# Shaping a nanobody against SCAI

The starting design is a 112-residue nanobody that sits across helices and loops of the arthropod protein SCAI, using all three CDR loops and part of its framework.

Target, possibly a single domain: MCFFYPTEQLQHNGSLFTLFLHSPLTAFCLICNILTVKMHLWERANSYVDRFITEASRLFTSKVKPDVSYIQFFGDDFLRLLLLRYVFCHVVLRHHRAFVGEQYLPRCQPPLPLASFLDEISLKKYVRELAKHLDVLSHFENFE

Starting nanobody: EVQLVESGGGLVQAGGSLRLSCVASGIDIEFGFLAWYRQPPGNERDWVATIVATYTKYADSVKGRFTVSRDNAKNTLYLQMNSLEPEDTATYYCWDIEGNIWGQGTLVTVSS

In silico complex, binder last:
């Protein structure tokens, strides 16, 4: 059985993890203290999130050997989207200055078989470009 | 179709209080990225407060005096305004940021 959950310290941030799964761009804006955004900036920002999700999906299928549990999980549109949004949350929080340490990172059970997948340069690139687009690079670190 | 309808504005004496309401339809206010803005006469709209999930943020000019909240059962966003000052006079709008939908506004006039 697969599920995604916040760690204890992440839970102390209220419903932030749930917000990342429901509305990833909104959650990103919240942790970057973006209180409002012009519509054209919002639409472009959403395109960066969409590109992240697409790249994460590609990486997962290309780097995961045929594992029946993950193939079945990935075959459901809703569960696939939750997994990819979990990946987005993890990569974003991993590089956000306010969420330093493993105690702030969300987890999944069973553990993802591709720990290096979460550190992939292409995923970090899209988070960096999103942060650059919204002028919040200063909130983040270690994109290299 | 998403609609936001503000109400509760009126004339109030300095130091008084008002509670504004914004009734939403077509969106689920619980997960909304929602804000209150105000437009003083002859000026541009100024940000007042934002609510996202359980998180709230306020403009410095209203901190400690204004409180934003919501009632998910009524799908309604509230702005409780206390210790009102003449500079709070404005038309108040609620805004759904994700959908870029504005309400029609409700006028608040604070007399000295």
């Amino acid at each position: 059985m697969c599920f995604f959950y916040p760690t204890e310290q992440l839970q102390h941030n209220g419903s932030l993890f749930t917000l990342f799964l429901h509305s990833p761009l909104t959650a990103f804006c919240l942790i970057c203290n973006i209180l409002t955004v012009k519509m054209h900036l919002w639409e472009r920002a959403n395109s960066y999130v969409d590109r992240f999700i697409t790249e994460a999906s590609r990486l997962f299928t290309s780097k995961v050997k045929p594992d029946v549990s993950y193939i079945q999980f990935f075959g459901d549109d809703f569960l696939r989207l939750l997994l990819l949004r979990y990946v987005f949350c993890h990569v974003v929080l991993r590089h956000h200055r306010a969420f330093v340490g493993e105690q702030y990172l969300p987890r999944c059970q069973p553990p993802l078989p591709l720990a290096s997948f979460l550190d992939e340069i292409s995923l970090k690139k899209y988070v960096r470009e999103l942060a650059k687009h919204l002028d919040v690079l200063s909130h983040f670190e270690n994109f290299e | 179709e998403v609609q936001l309808v503000e109400s509760g504005g009126g004339l109030v004496q300095a130091g008084g209080s008002l509670r504004l309401s914004c009734v939403a339809s077509g969106i689920d206010i619980e997960f909304g990225f929602l804000a209150w803005y105000r437009q003083p006469p002859g000026n541009e709209r100024d940000w007042v407060a934002t609510i996202v999930a359980t998180y709230t943020k306020y403009a410095d000019s209203v901190k400690g005096r204004f409180t934003v909240s919501r009632d998910n059962a009524k799908n309604t966003l509230y702005l409780q305004m206390n210790s009102l000052e003449p500079e709070d006079t404005a038309t108040y709008y609620c805004w759904d940021i994700e959908g870029n939908i504005w309400g029609q506004g409700t006028l608040v006039t604070v007399s000295s």

In CDR1, F31 lies against target T18 and H22, while F33 covers a largely hydrophobic patch. CDR2 settles around target L30 and L35, and CDR3 reaches T26, M39 and W42. Framework residues Y37 and W47 meet target T36 and L35, respectively. Numbering runs sequentially along each chain and follows no antibody scheme.

All structures and shifts in binding here are computed, with no measurement to confirm them. Each design is made from, and compared with, the best so far, called the baseline. Replacements are always in the binder.

## F33T and G99N

Q: F33 rests on target T26, C29, L35 and W42, while G99 has no steady contact. What happens with F33T and G99N?

A: The design scores far below the baseline, and no reliable pose emerges. Small, polar threonine may cover this patch poorly, although G99N could also be responsible.

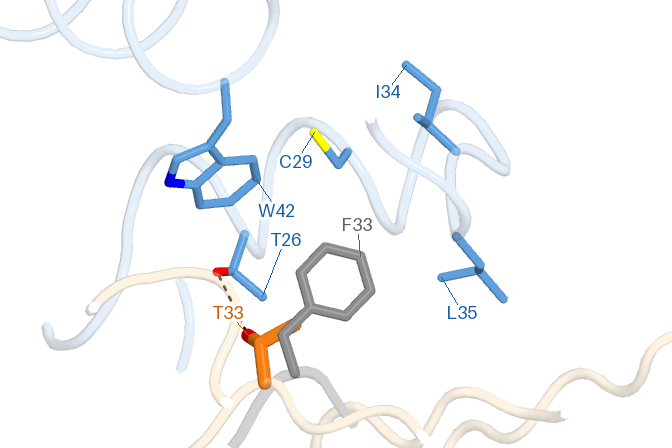
F33T, with the old side chain gray, the new one orange, and target T26, C29, L35 and W42 blue. In every panel, a dashed line is a polar contact in that particular model; the text goes by what most predictions agree on, which may be fewer bonds.

## F31L and T50I

Q: F31 touches target T18 and H22, and T50 hydrogen-bonds to the backbone of target L35. How do F31L and T50I fare?

A: They give a much poorer predicted binder, whose placement is uncertain. Isoleucine lacks threonine's hydroxyl and leucine has less reach than phenylalanine, so either could matter.

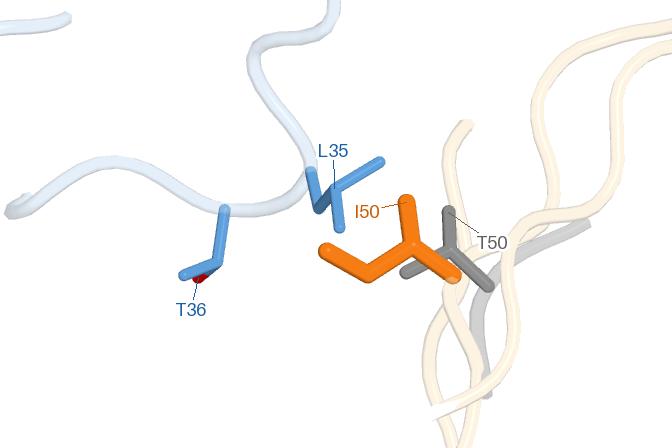
T50I, overlaid on the earlier pose, beside target L35 and T36.

## T50D and T54D

Q: T50 bonds to the target's L35 backbone, whereas T54 has no stable partner. What do T50D and T54D do?

A: The pair scores far below the baseline and cannot be placed with confidence. One possible cost is stripping water from a charged aspartate beside a target leucine.

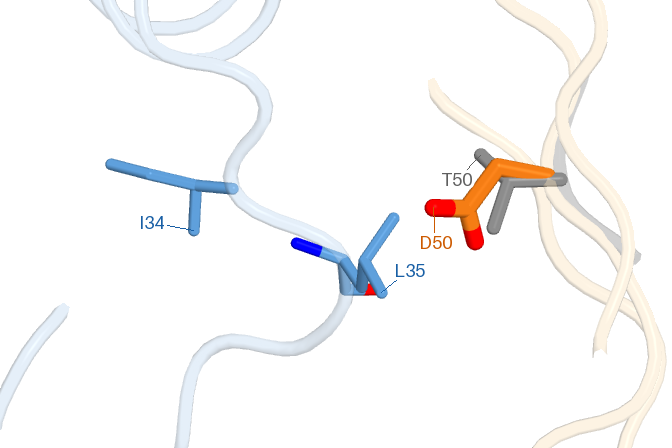
T50D beside target I34 and L35.

## I97L

Q: I97 only grazes target V37 and M39. Does I97L, which just moves a side-chain branch, matter?

A: It scores above the starting design and becomes the baseline. L97 now rests on target W42. Elsewhere, the backbone of binder F31 gains a hydrogen bond to target S23, and binder V52 reaches L35. Since the two residues are equal in size, the gain probably comes from shape.

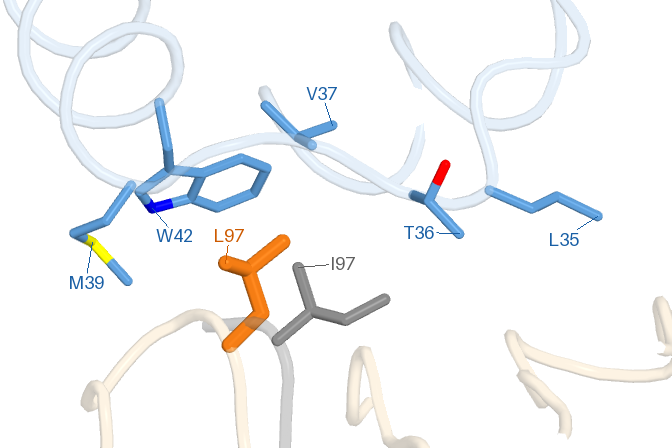
I97L among target V37, M39 and W42.

## F31N, F33Y, T50A and Y55V

Q: On the target, F31 now meets T18, L19, H22 and S23, F33 covers the patch around C29, T50 bonds to L35, and Y55 touches L30. What follows from F31N, F33Y, T50A and Y55V?

A: Predicted binding is far poorer, with no dependable pose. Losing hydrophobic surface at binder position 31 and the hydroxyl at 50 may contribute, but the four effects cannot be separated.

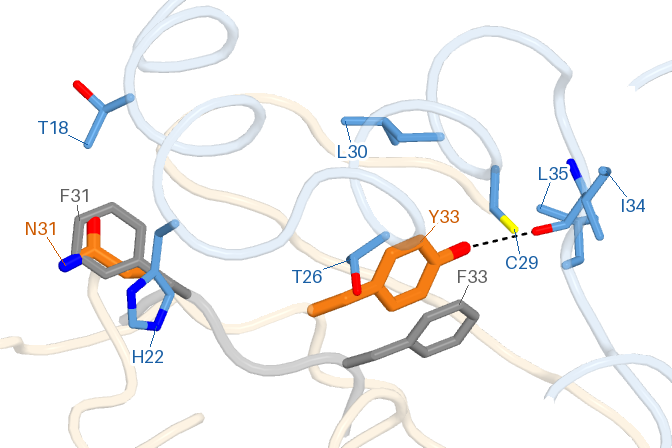
F33Y and F31N near target T18, H22, T26, C29 and L35.

## F31I, Y55V, T56N and E98R

Q: F31 lies by target H22, Y55 touches L30, and T56 brushes L35. E98 hydrogen-bonds to target S23 and T26 and leans on W42. What of F31I, Y55V, T56N and E98R?

A: This design scores far below the baseline, and its contacts cannot be trusted. The charge reversal is one suspect, because arginine's side chain cannot accept hydrogen bonds as glutamate's does.

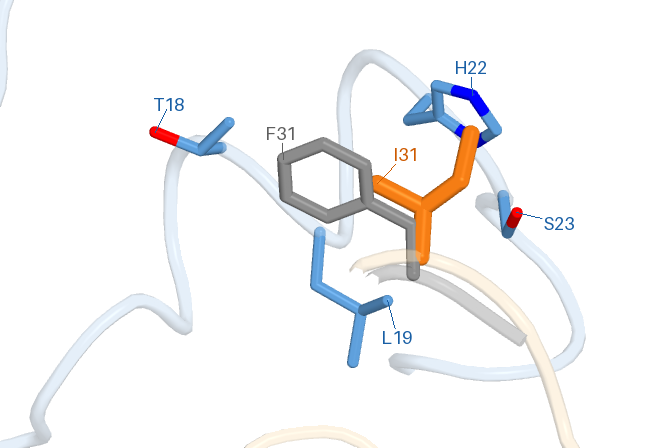
F31I, overlaid on the earlier pose, with target T18, L19, H22 and S23.

## F31L, T50R, W95F and N100D

Q: W95 and N100 both touch target M39, F31 lies by H22, and T50 bonds to L35. Where do F31L, T50R, W95F and N100D lead?

A: They lead to a much poorer predicted binder without a convincing pose. Arginine may be too bulky for threonine's place, though any of the four could contribute.

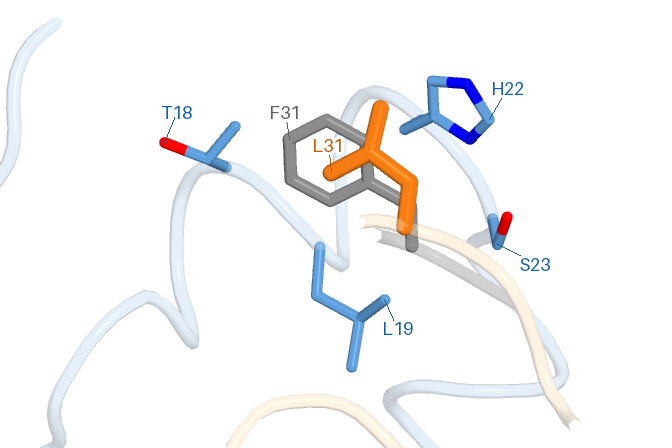
F31L, overlaid on the earlier pose, with target T18, L19, H22 and S23.

## F31Y and Y55T

Q: F31 covers target T18, L19 and H22, its backbone bonded to S23, and Y55 touches target L30. What comes of F31Y and Y55T?

A: The result is a better predicted binder, and both replacements join the baseline. Y31 and T55 keep the same partners as before, so the contacts do not explain the gain.

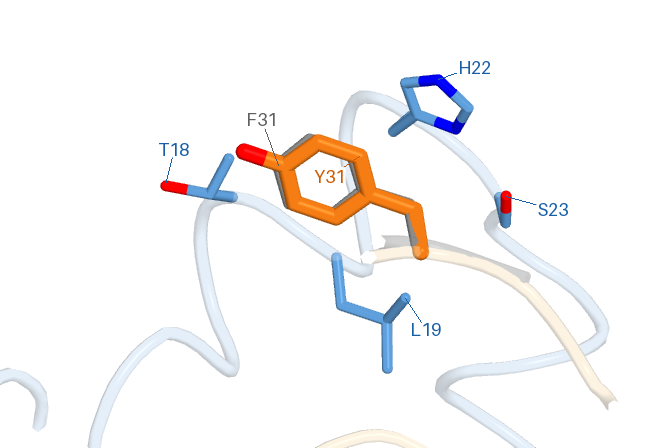
F31Y against target T18, L19, H22 and S23.

## Y31F and F33L

Q: Y31 lies along target T18, L19 and H22, and F33 on T26, C29, L35 and W42. How do Y31F and F33L compare?

A: Together they score far below the baseline. No trustworthy pose is available to show why these fairly conservative replacements cost so much.

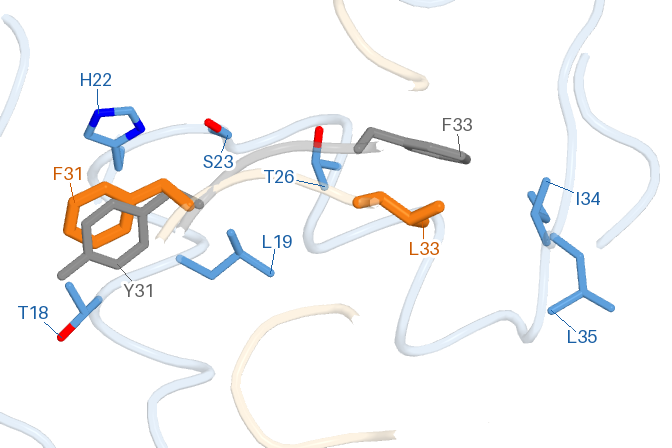
Y31F and F33L near target T18, H22, T26 and L35.

## V52M

Q: V52 nestles against target L30 and L35. What does the longer side chain of V52M do?

A: It makes a far poorer predicted binder, even though M52 keeps both partners and adds target T26. Methionine may crowd a space suited to compact valine. More contact need not mean a better fit.

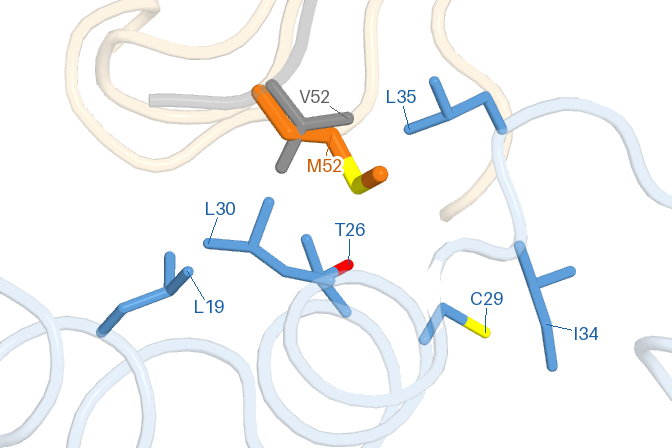
V52M among target T26, L30 and L35.

## D28F, F33L, T55R and G99T

Q: D28 and G99 lack steady contacts, F33 covers target T26, C29, L35 and W42, and T55 touches L30. What happens with D28F, F33L, T55R and G99T?

A: The design scores above the baseline, and all four carry forward. R55 hydrogen-bonds to target N33, L33 keeps only T26, T99 skims W42, and F28 finds no steady partner.

CDR3 also shifts. L97 gains target C29 and trades its packing against W42 for a backbone hydrogen bond to it. E98 leaves target W42 and touches S23 without bonding to it. The smaller binder L33 may allow this rearrangement, but no single replacement can take the credit.

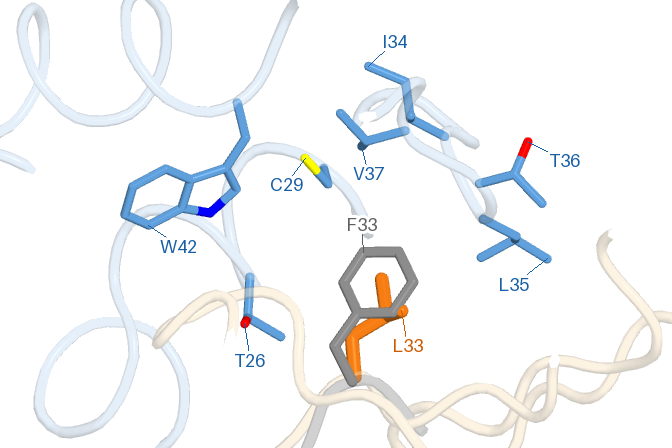
F33L near target T26, C29, L35 and W42.

## Y31M

Q: Y31 rests its ring on target T18, L19 and H22. What is the effect of Y31M?

A: It scores about level with the baseline, which keeps Y31. Methionine preserves those contacts and the backbone bond to target S23, suggesting that a long hydrophobic side chain can stand in for a ring.

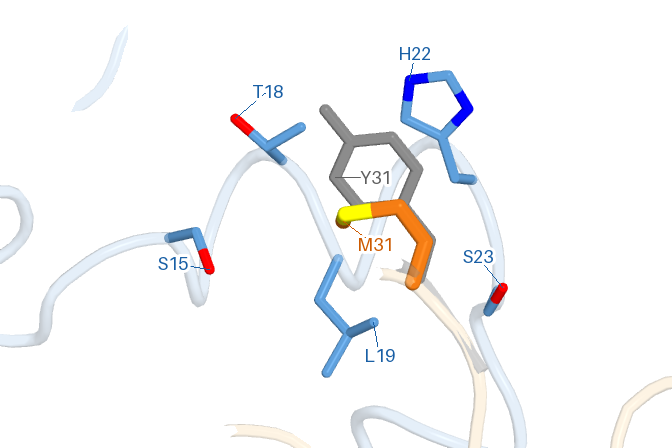
Y31M against target T18, L19, H22 and S23.

## Y31F

Q: Y31 still covers target T18, L19 and H22. What if Y31F removes only its hydroxyl?

A: Predicted binding is essentially unchanged, and Y31 stays. F31 keeps the same contacts, while binder Y37 gains a hydrogen bond to the target's V37 backbone. The hydroxyl at 31 seems dispensable here. Binder F31 and L33 fare badly together on the earlier baseline, so their effect apparently depends on the surrounding sequence.

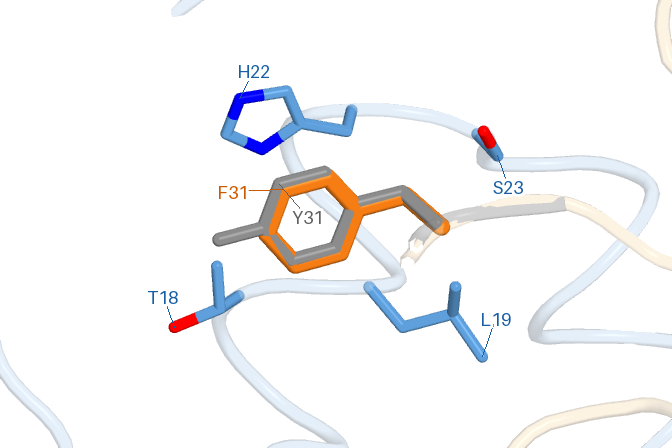
Y31F against target T18, L19, H22 and S23.

## Y31M, R55P, E98N and N100Y

Q: Y31 lies by target H22, R55 bonds to N33, and N100 touches W42. E98 hydrogen-bonds to the backbone of target L25 and T26 and to the T26 side chain. How do Y31M, R55P, E98N and N100Y fare?

A: They score far below the baseline, leaving the pose uncertain. Y31M is tolerated alone, which points toward the others. Shorter, neutral asparagine may miss glutamate's bonds, and proline cannot supply arginine's.

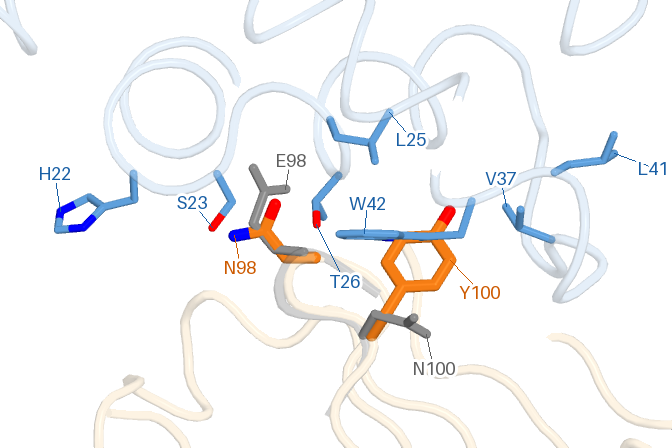
E98N and N100Y, overlaid on the earlier pose, near target S23, L25, T26 and W42.

## G32L, L33G, R55N and T99R

Q: G32 grazes target T26, L33 rests on it, R55 bonds to target N33, and T99 brushes W42. What do G32L, L33G, R55N and T99R bring?

A: This is a poorer predicted binder, so the baseline stands. L32 only skims target S23, G33 hardly reaches T26, and N55 touches L30. R99 hydrogen-bonds to target S23 and the H22 backbone. Binder V52 gains T26 and L35, and W95 gains W42, but L97 loses C29. The new contacts may not repay the lost packing and the lost bond to target N33.

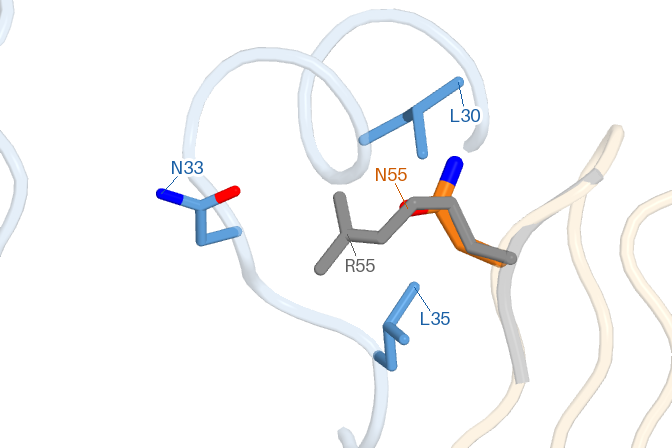
R55N near target L30, N33 and L35.

## What the target wants

The best design carries D28F, F31Y, F33L, Y55R, I97L and G99T. It is a far better predicted binder than the start, with a confidently modelled interface.

Final nanobody: EVQLVESGGGLVQAGGSLRLSCVASGIFIEYGLLAWYRQPPGNERDWVATIVATRTKYADSVKGRFTVSRDNAKNTLYLQMNSLEPEDTATYYCWDLETNIWGQGTLVTVSS

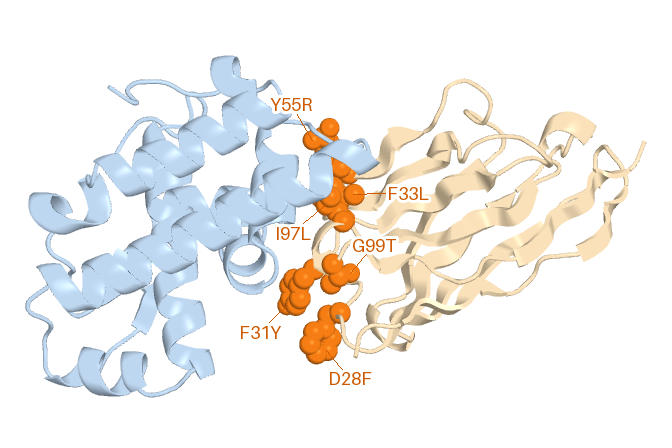
The final complex, with the target pale blue, the binder pale orange, and side chains that differ from the start as orange spheres.

In CDR1, the predictions favor tyrosine, phenylalanine or methionine at 31 to cover target T18, L19 and H22. Position 33 suits a hydrophobic residue against target T26, phenylalanine or leucine depending on context.

In CDR2, they favor small residues: T50 to bond to the target's L35 backbone and V52 to rest on L30. Position 55 is more adaptable, either touching target L30 or, as arginine, bonding to N33.

In CDR3, they prefer leucine to isoleucine at 97, beside target C29 and V37, and retain E98 to accept hydrogen bonds from L25 and T26. Binder W95 and framework W102 cover target M39, while N100 meets W42.

The clearest thing to avoid is methionine at 52. The predictions also discourage replacing T50 or E98, putting leucine, isoleucine or asparagine at 31, and shrinking 33 to threonine or glycine, although each of these appears only alongside other replacements.